# Side-chain changes in a nanobody designed against a Bacillus PemK domain protein

Target, a PemK domain protein from Bacillus: MSNHSKGDIWMYHDPDSGKRRPGIIVGYSGPNEFDVTIAKLSSQPPRTKFDLVLENWKEIELIKPSIVRTNKLYTINANRLIFKVGKIEGEQLKWITDSVVNYIIGESH

Starting nanobody (VHH): QVQLQESGGGLVQAGGSLRLSCAASGRTISDYDMGWFRKAPGKEREFVAAITASGNNTYYADSVKGRFAFSRDNAKNTVYLQMNSLKPEDTAVYYCVATRLGNANPFSAKSYTYWGQGTQVTVSS

In silico complex, binder last:
Amino acid sequence: MSNHSKGDIWMYHDPDSGKRRPGIIVGYSGPNEFDVTIAKLSSQPPRTKFDLVLENWKEIELIKPSIVRTNKLYTINANRLIFKVGKIEGEQLKWITDSVVNYIIGESH
Amino acid sequence: QVQLQESGGGLVQAGGSLRLSCAASGRTISDYDMGWFRKAPGKEREFVAAITASGNNTYYADSVKGRFAFSRDNAKNTVYLQMNSLKPEDTAVYYCVATRLGNANPFSAKSYTYWGQGTQVTVSS
Repeated sequence: MSNHSKGDIWMYHDPDSGKRRPGIIVGYSGPNEFDVTIAKLSSQPPRTKFDLVLENWKEIELIKPSIVRTNKLYTINANRLIFKVGKIEGEQLKWITDSVVNYIIGESH
Repeated sequence: QVQLQESGGGLVQAGGSLRLSCAASGRTISDYDMGWFRKAPGKEREFVAAITASGNNTYYADSVKGRFAFSRDNAKNTVYLQMNSLKPEDTAVYYCVATRLGNANPFSAKSYTYWGQGTQVTVSS
């Protein structure tokens, strides 16, 4: 049974750092999928045009101002998801996923 | 710098249509994210629509999605907001906005460096 979907923000176990990190699910093909693709959230200043500033971070229950690094994509096993923090949907989600697509197909920003 | 001049506002009956134009000068808009914001009396300025510079990705406020269409004509250095099925609550001054291509939040007024003077849209019932 899937308890996660695109646009969800989860704390997850980052396999590279061993730390708990927030990320947004940008890729998920269905409830039988073992893996999700996430884009990393960061509290650091934006470095590239693919670092999107989340102006509503308090409304999605983040502790501090955050960006989405839409060019930092990790495919992880769903069992590394710890707990849901919040959800981005609608036009804000479209903005984030459009940035991922633009990164993948070549810079169009 | 970029100068923005809106046109096409006016008085229209509920259910009617208007097309707003925003002509840019000083720079070509091909490298600019563009948007529309509106200000109604007694309300804060609100996001209406945005269009990205190179991807032509468009975004709309929930209150206008499905009724408004934002488009860009780089050859004419102009953007358009087609407004259909207008409602009295769409009554506002509409501002064309622009900012240099970047990672700024398209939904936030703070993201936009350049603002037009505004055009009044009045929708009567």

Residues are numbered sequentially along each chain, without an antibody numbering scheme. The site on the target comprises a helical face (Glu91, Gln92, Lys94, Trp95, Asp98, Asn102), a short strand (Asp51 to Val53) and nearby loops, including Pro46, Thr48, Lys49, Glu55 and the terminal His109. The nanobody meets the helix with CDR2 and adjacent framework, while CDR3 reaches from target Trp95 to the strand.

All structures and binding effects described here are computed, and none has been tested experimentally. Each variant is compared with its parent, the best design up to that point. Changes are always in the nanobody, and target residues are identified as such.

## 1. Thr58Asp + Leu101Gln + Asn103Leu

Predicted affinity is essentially unchanged, and the parent stays. Leu103 lacks the amide with which asparagine hydrogen-bonds to the backbone of target Thr48 and Asp51, and makes no steady contact. New hydrogen bonds from Gln101 to target His109 and from Asn57 to target Asp98 may compensate. Asp58 keeps the backbone bond to target Lys94.

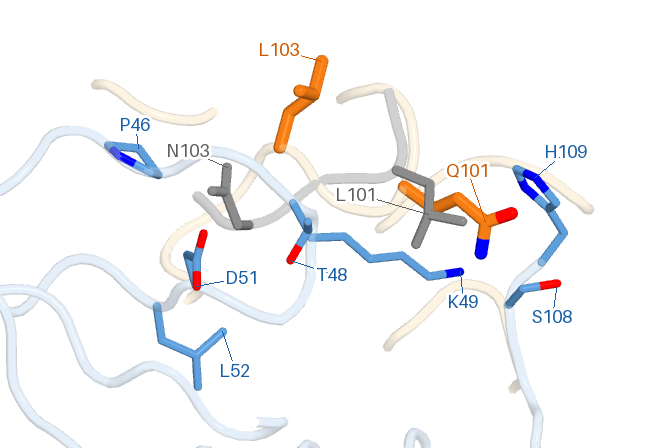
Asn103Leu and Leu101Gln near target Thr48, Asp51 and His109, with old side chains gray, new ones orange and target residues blue. These views use one predicted model apiece and draw its polar contacts as dashes; the text counts only contacts that most of the models share.

## 2. Ser54Thr + Gly102Pro + Ala104Ile

These changes leave predicted binding about level and are not kept. Thr54 gains packing and a backbone hydrogen bond with target Asn102, while Leu101 loses its contact with target His109. Pro102 finds no steady partner, and Ile104, like alanine, only grazes target Trp95.

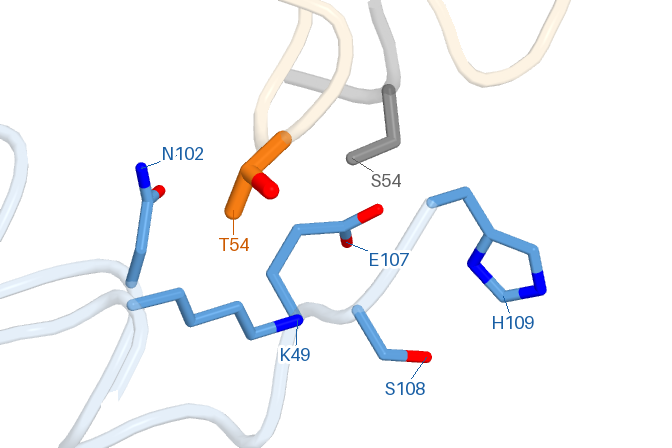
Ser54Thr beside target Lys49, Asn102 and His109.

## 3. Gly102Val + Pro106Gly + Phe107Trp

Predicted affinity is far lower, and no reliable complex emerges. In the parent, which is retained, Pro106 and Phe107 both rest against target Trp95. Glycine removes a rigid ring and tryptophan enlarges its neighbor, so either could disturb that fit, although Val102 may also contribute.

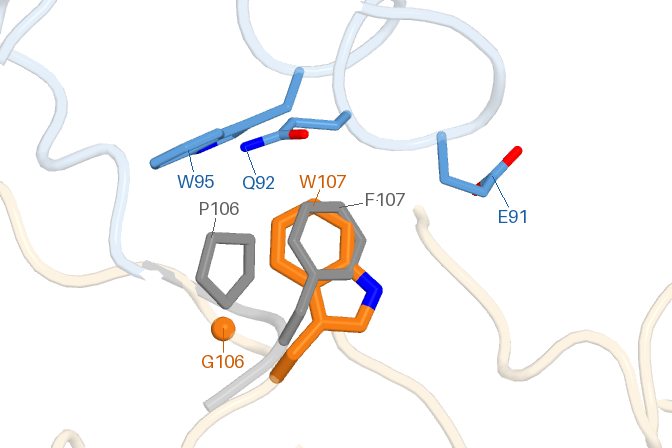
Phe107Trp and Pro106Gly with target Glu91, Gln92 and Trp95.

## 4. Gly55Asp + Thr58Asn + Pro106Ala

This variant is predicted to weaken binding greatly and is discarded, its placement on the target uncertain. Position 58 binds through its backbone and has already tolerated aspartate. Suspicion therefore falls on losing either the Pro106 ring against target Trp95 or the conformational freedom of Gly55 in CDR2.

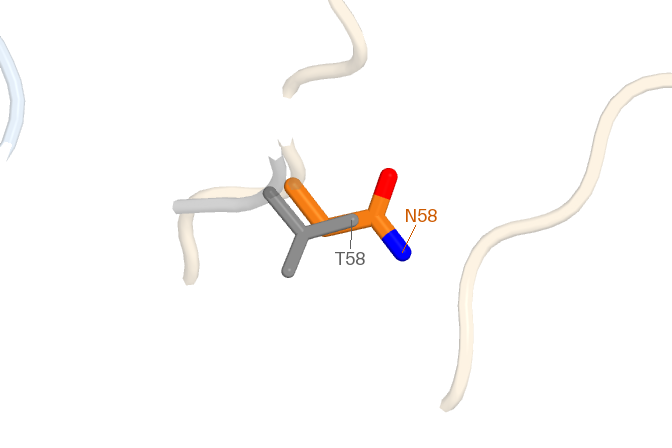
Thr58Asn, with no target residue close enough to be drawn.

## 5. Asp33Asn + Ala53Ser + Asn105Asp

Predicted affinity is higher, and this variant becomes the parent. Asp105 still packs against target Glu55 and Trp95, but its hydrogen bond moves from the backbone of target Val53 to that of Glu55. Asn103 now pairs backbone to backbone with Val53, while Ser108 trades its hydrogen bond to Glu55 for packing.

A better seating of CDR3 along the strand may explain the gain. Indirect effects of Asn33 and Ser53, neither of which steadily touches the target, cannot be excluded.

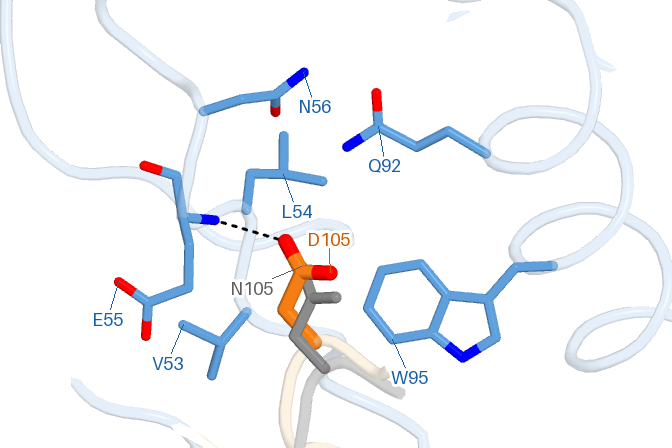
Asn105Asp among target Val53, Glu55 and Trp95.

## 6. Tyr59Arg + Asn103Tyr + Asp105Glu

Together these changes are predicted to weaken binding severely, leaving no dependable model, so the parent stands. Tyr59 ordinarily lies against target Lys94 and Trp95 and hydrogen-bonds to Asp98. Arginine replaces that ring with a flexible charged chain, while the larger residues at 103 and 105 may be unable to reproduce close bonds to the target backbone.

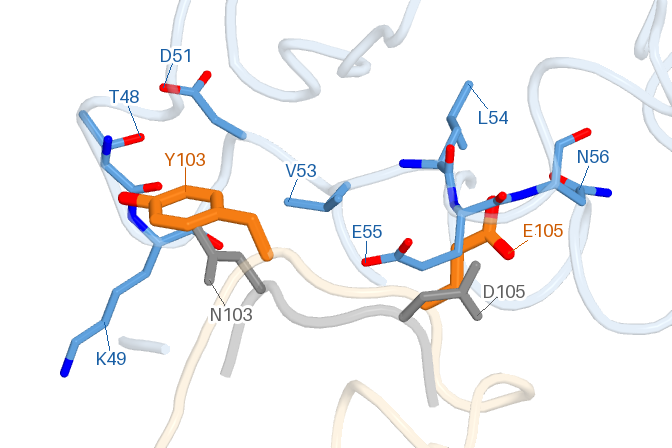
Asn103Tyr and Asp105Glu near target Thr48, Asp51, Val53 and Glu55, with the variant laid onto the parent's pose.

## 7. Ser54Thr + Tyr59Leu + Pro106Ile

The variant is dropped, with much lower predicted affinity and an unresolved binding mode. Thr54 was tolerated earlier, which points toward the other changes. Both replace rings that contact target Trp95 with branched aliphatic chains, and leucine also has no hydroxyl to offer target Asp98.

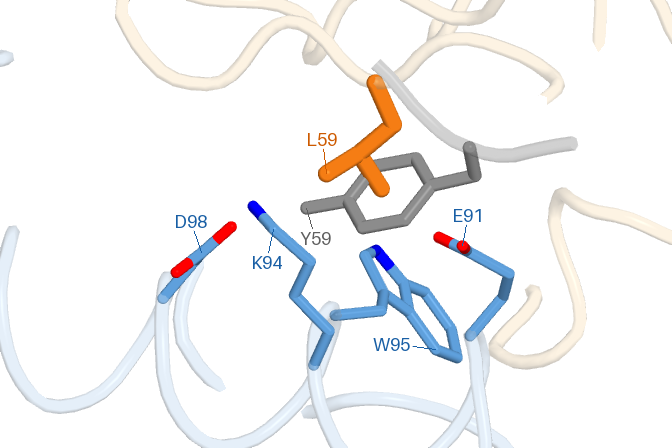
Tyr59Leu facing target Lys94, Trp95 and Asp98.

## 8. Gly55Leu + Tyr59Lys + Ser108Lys

Predicted binding is far weaker, the complex cannot be placed reliably, and the parent remains. Lysines might seem suited to target Asp98 and Glu55, the partners of Tyr59 and Ser108. Any such attraction appears insufficient to offset the loss of the tyrosine ring or the added bulk at 55 and 108.

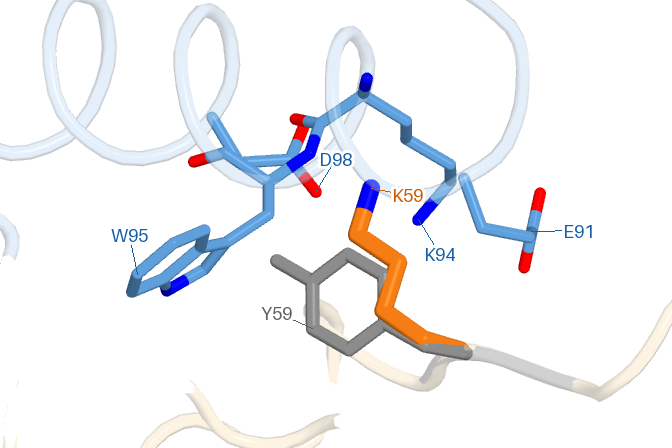
Gly55Leu's companion change Tyr59Lys near target Lys94, Trp95 and Asp98, with the variant laid onto the parent's pose.

## 9. Gly55Leu + Tyr59Ser

This pair is also predicted to weaken binding sharply and is rejected, again without a trustworthy pose. Serine has a hydroxyl but is probably too short to reach target Asp98 or cover Trp95. Leu55, shared with the previous variant, could equally be at fault.

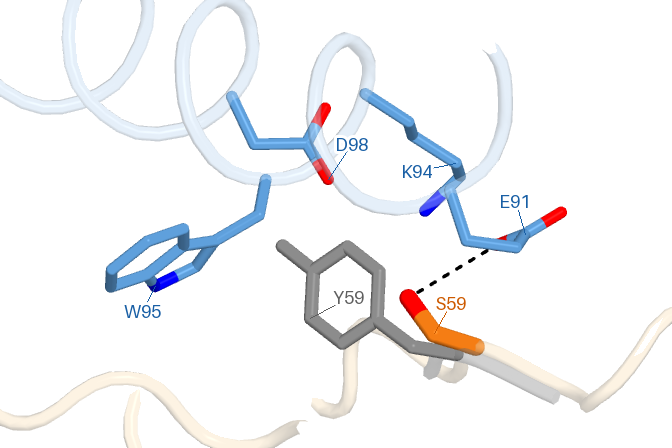
Tyr59Ser opposite target Lys94, Trp95 and Asp98.

## 10. Ser54Ile + Asn103Ser

The two changes are predicted to strengthen binding and are carried forward. Where Ser54 touched target His109, Ile54 packs against target Lys49, Asn102 and Glu107, whose side chains offer nonpolar carbon despite their polar ends. Ser103 preserves the hydrogen bonds to the backbone of target Thr48, Asp51 and Val53, and packs on Pro46 instead of Lys49 and Leu52. Broader packing with these bonds intact plausibly accounts for the gain, although the two contributions are not separated.

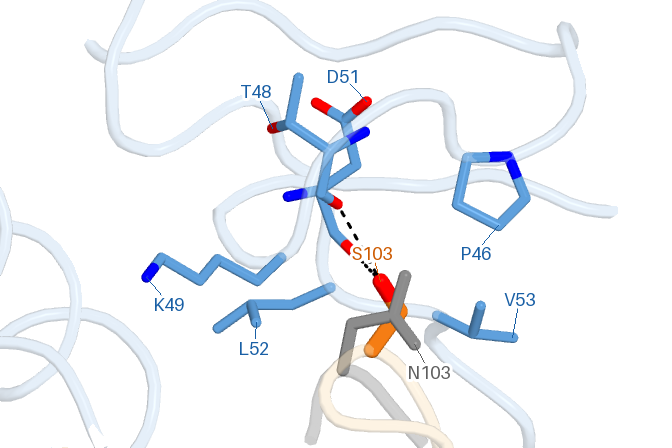
Asn103Ser beside target Pro46, Thr48, Asp51 and Val53.

## 11. Gly102Ser + Ser103Thr + Asp105Asn

Predicted affinity hardly moves, and the parent is kept. Thr103 loses the bonds to target Thr48 and Asp51 but packs more widely, and Asn105 again bonds to the backbone of target Val53. Ser102 remains peripheral, while nanobody Asp31 gains a bond to target His109 and Lys110 loses its packing on target Glu55. The level result suggests that the charge of Asp105 is not essential.

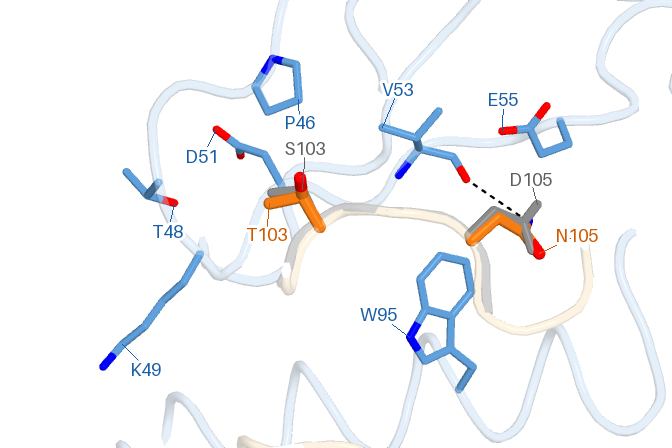
Ser103Thr and Asp105Asn near target Pro46, Asp51, Val53 and Glu55.

## 12. Ile54Met + Asn57Gln + Tyr59Phe

Predicted affinity is much lower, with no credible docking, and the changes are abandoned. Though chemically conservative, all three alter residues that meet the helix. Phenylalanine cannot hydrogen-bond to target Asp98, glutamine may overshoot the bond that Asn57 makes to target Asn102, and methionine is more flexible than isoleucine.

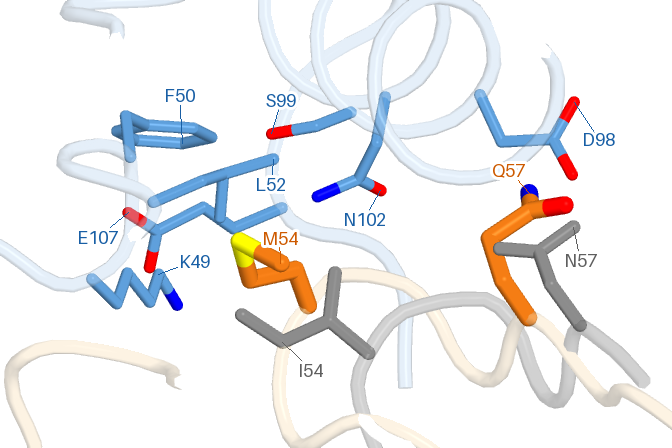
Ile54Met and Asn57Gln near target Lys49, Asp98, Asn102 and Glu107.

## 13. Asn57Leu + Ala104Glu + Phe107Leu

A large loss of binding is predicted and the pose is indeterminate, so the parent continues. Leu57 cannot replace the amide's bond to target Asn102, and Leu107 lacks the flat ring that lies across target Glu91, Gln92 and Trp95. Glu104 may additionally be repelled by target Glu55.

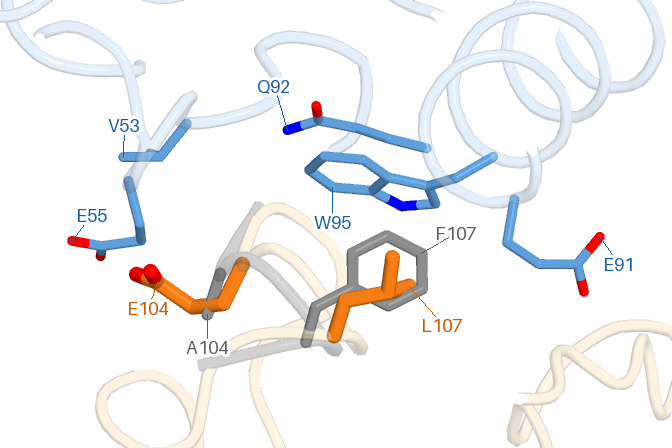
Phe107Leu and Ala104Glu near target Glu55, Glu91, Gln92 and Trp95.

## 14. Ser53Asp + Lys110Glu

This pair is predicted to weaken binding and is not adopted. Asp53 forms a new salt bridge with target Lys49, but Glu110 gives up both the salt bridge and the packing that lysine has with target Glu55. The trade appears unfavorable, perhaps because it adds negative charge beside an already acidic patch.

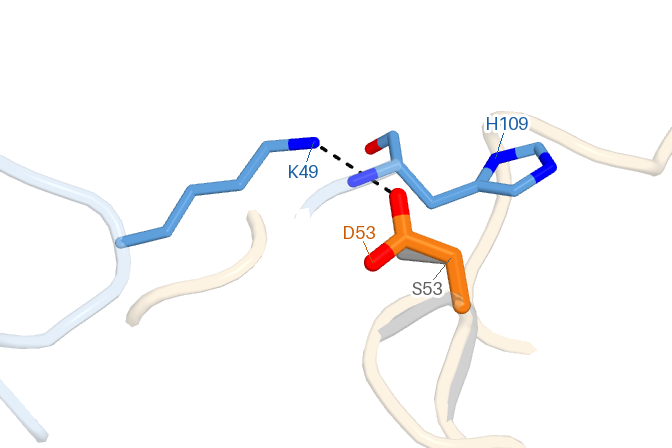
Ser53Asp with target Lys49 and His109.

## 15. Tyr59Arg + Ser103Tyr

Predicted affinity falls steeply, no convincing complex forms, and the parent is unchanged. Both new residues appeared in variant 6, so the Glu105 present there is not needed for such a loss. Either removing the ring beside target Trp95 or crowding the space between target Pro46 and Asp51 could be responsible.

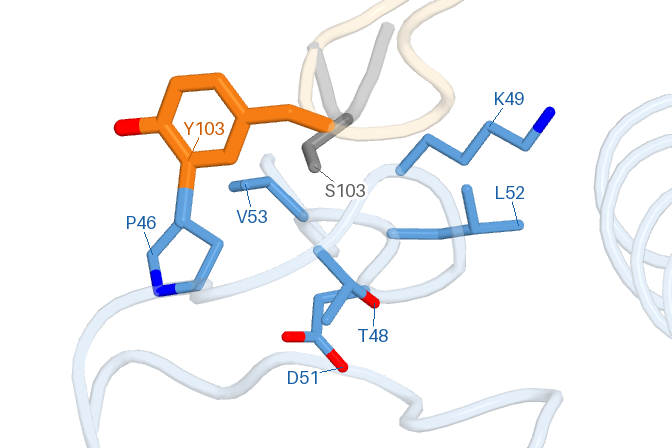
Ser103Tyr against target Pro46, Thr48, Asp51 and Val53.

## 16. Leu101Asp + Gly102Pro + Ser108Ala

These changes are predicted to strengthen binding, giving a new parent. Pro102 packs against target Lys49, which glycine only brushed, and may stiffen the loop next to Ser103. Because the same proline made no steady contact in variant 2, any benefit seems to depend on its surroundings. Ala108 keeps the packing on target Glu55, and Asp101, like the leucine it replaces, has no steady partner, so contacts do not reveal their roles.

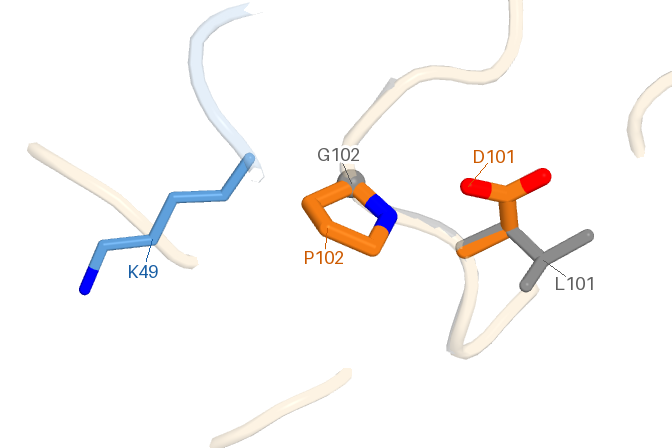
Gly102Pro and Leu101Asp near target Lys49.

## 17. Pro102Asp + Phe107His

Predicted affinity is lower, so the parent stays. Asp102 keeps contact with target Lys49 and adds a hydrogen bond to target His109. However, the smaller, more polar His107 reaches only target Glu91 and Gln92, losing Trp95, and Asp105 loses its bond to the backbone of target Glu55. These losses seem to outweigh the gain at the target's terminus.

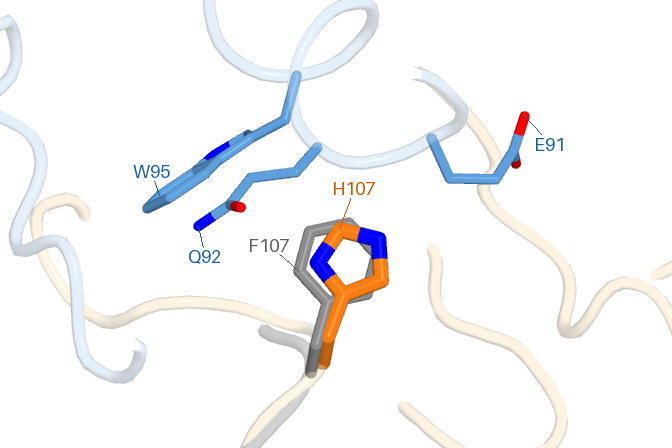
Phe107His beside target Glu91, Gln92 and Trp95.

## 18. Gly55Thr + Ser103His + Ala104Ile

The combination is predicted to weaken binding greatly and is set aside. His103 keeps the bonds to target Thr48 and Val53 but loses that to Asp51, and Pro102 leaves target Lys49. Thr55 now packs on target Asn102, while Ile54 loses its packing and Asn57 its hydrogen bond there, with Asn57 bonding to target Asp98 instead. Added bulk at 55 and 103 may displace these neighbors; Ile104, tolerated earlier, remains marginal.

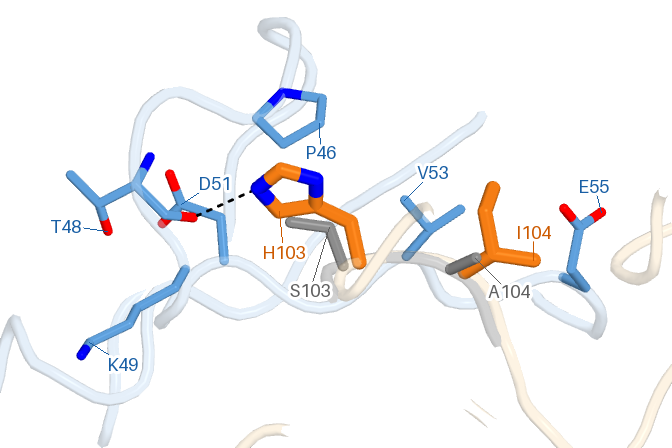
Ser103His and Ala104Ile near target Thr48, Asp51, Val53 and Glu55.

## 19. Ile54Gly + Phe107Val + Ala108Asn

Predicted affinity is far lower, and the variant is not retained. Gly54 abandons the packing on target Lys49, Asn102 and Glu107, while Val107 only skims target Glu91 and Asn108 loosens from target Glu55. Ser103 and Asp105 also lose bonds to the target backbone. New hydrogen bonds to target Gln92 and Asp98 apparently cannot replace so much buried surface.

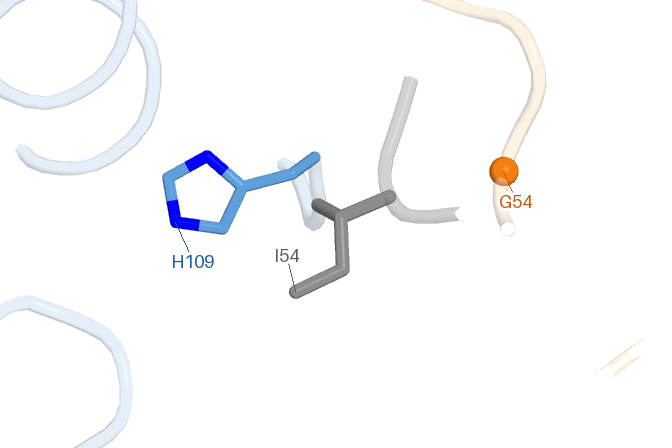
Ile54Gly near target His109, with the parent nanobody laid onto the variant's pose.

## The final design

The best design is variant 16, which carries Asp33Asn + Ala53Ser + Ser54Ile + Leu101Asp + Gly102Pro + Asn103Ser + Asn105Asp + Ser108Ala. Its predicted affinity is far higher than that of the starting nanobody, and its interface is modeled with confidence.

Final sequence: QVQLQESGGGLVQAGGSLRLSCAASGRTISDYNMGWFRKAPGKEREFVAAITSIGNNTYYADSVKGRFAFSRDNAKNTVYLQMNSLKPEDTAVYYCVATRDPSADPFAAKSYTYWGQGTQVTVSS

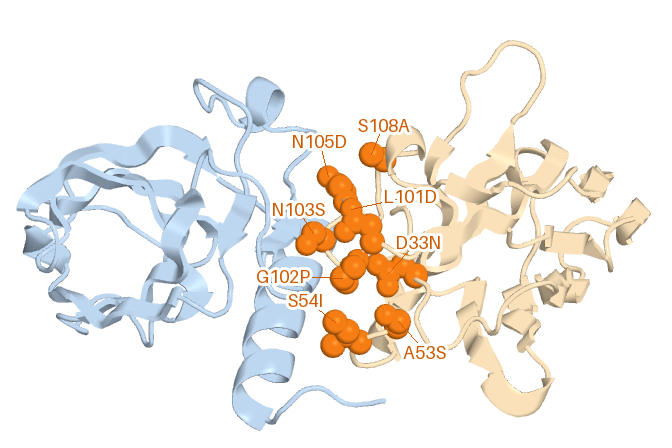
The final complex, with the target pale blue, the nanobody pale orange and side chains that differ from the start as orange spheres.

## What this target wants from a binder

The predictions favor three rings around target Trp95: Tyr59, which also hydrogen-bonds to target Asp98, Pro106 and Phe107. Every variant replacing one of them has lower predicted affinity, although each carries other changes too. Along the same helix, the model favors a short amide at 57 for target Asn102 and isoleucine at 54 for packing on target Lys49, Asn102 and Glu107. The backbone of Thr58 bonds to target Lys94, while framework Tyr60 and Lys65, never varied, hold target Glu91.

At the strand and adjoining loops, the predictions favor compact polar residues that bond to the target backbone: serine or threonine at 103, and aspartate or asparagine at 105. Proline at 102 suits target Lys49 in the final context, while a small residue at 108 and lysine at 110 suit target Glu55.

The predictions argue against aromatic bulk at 103, a side chain in place of Gly55, and an acid at 110. They also give little reason to trade packing on target Trp95 or an established salt bridge for a new polar contact at the edge of the site.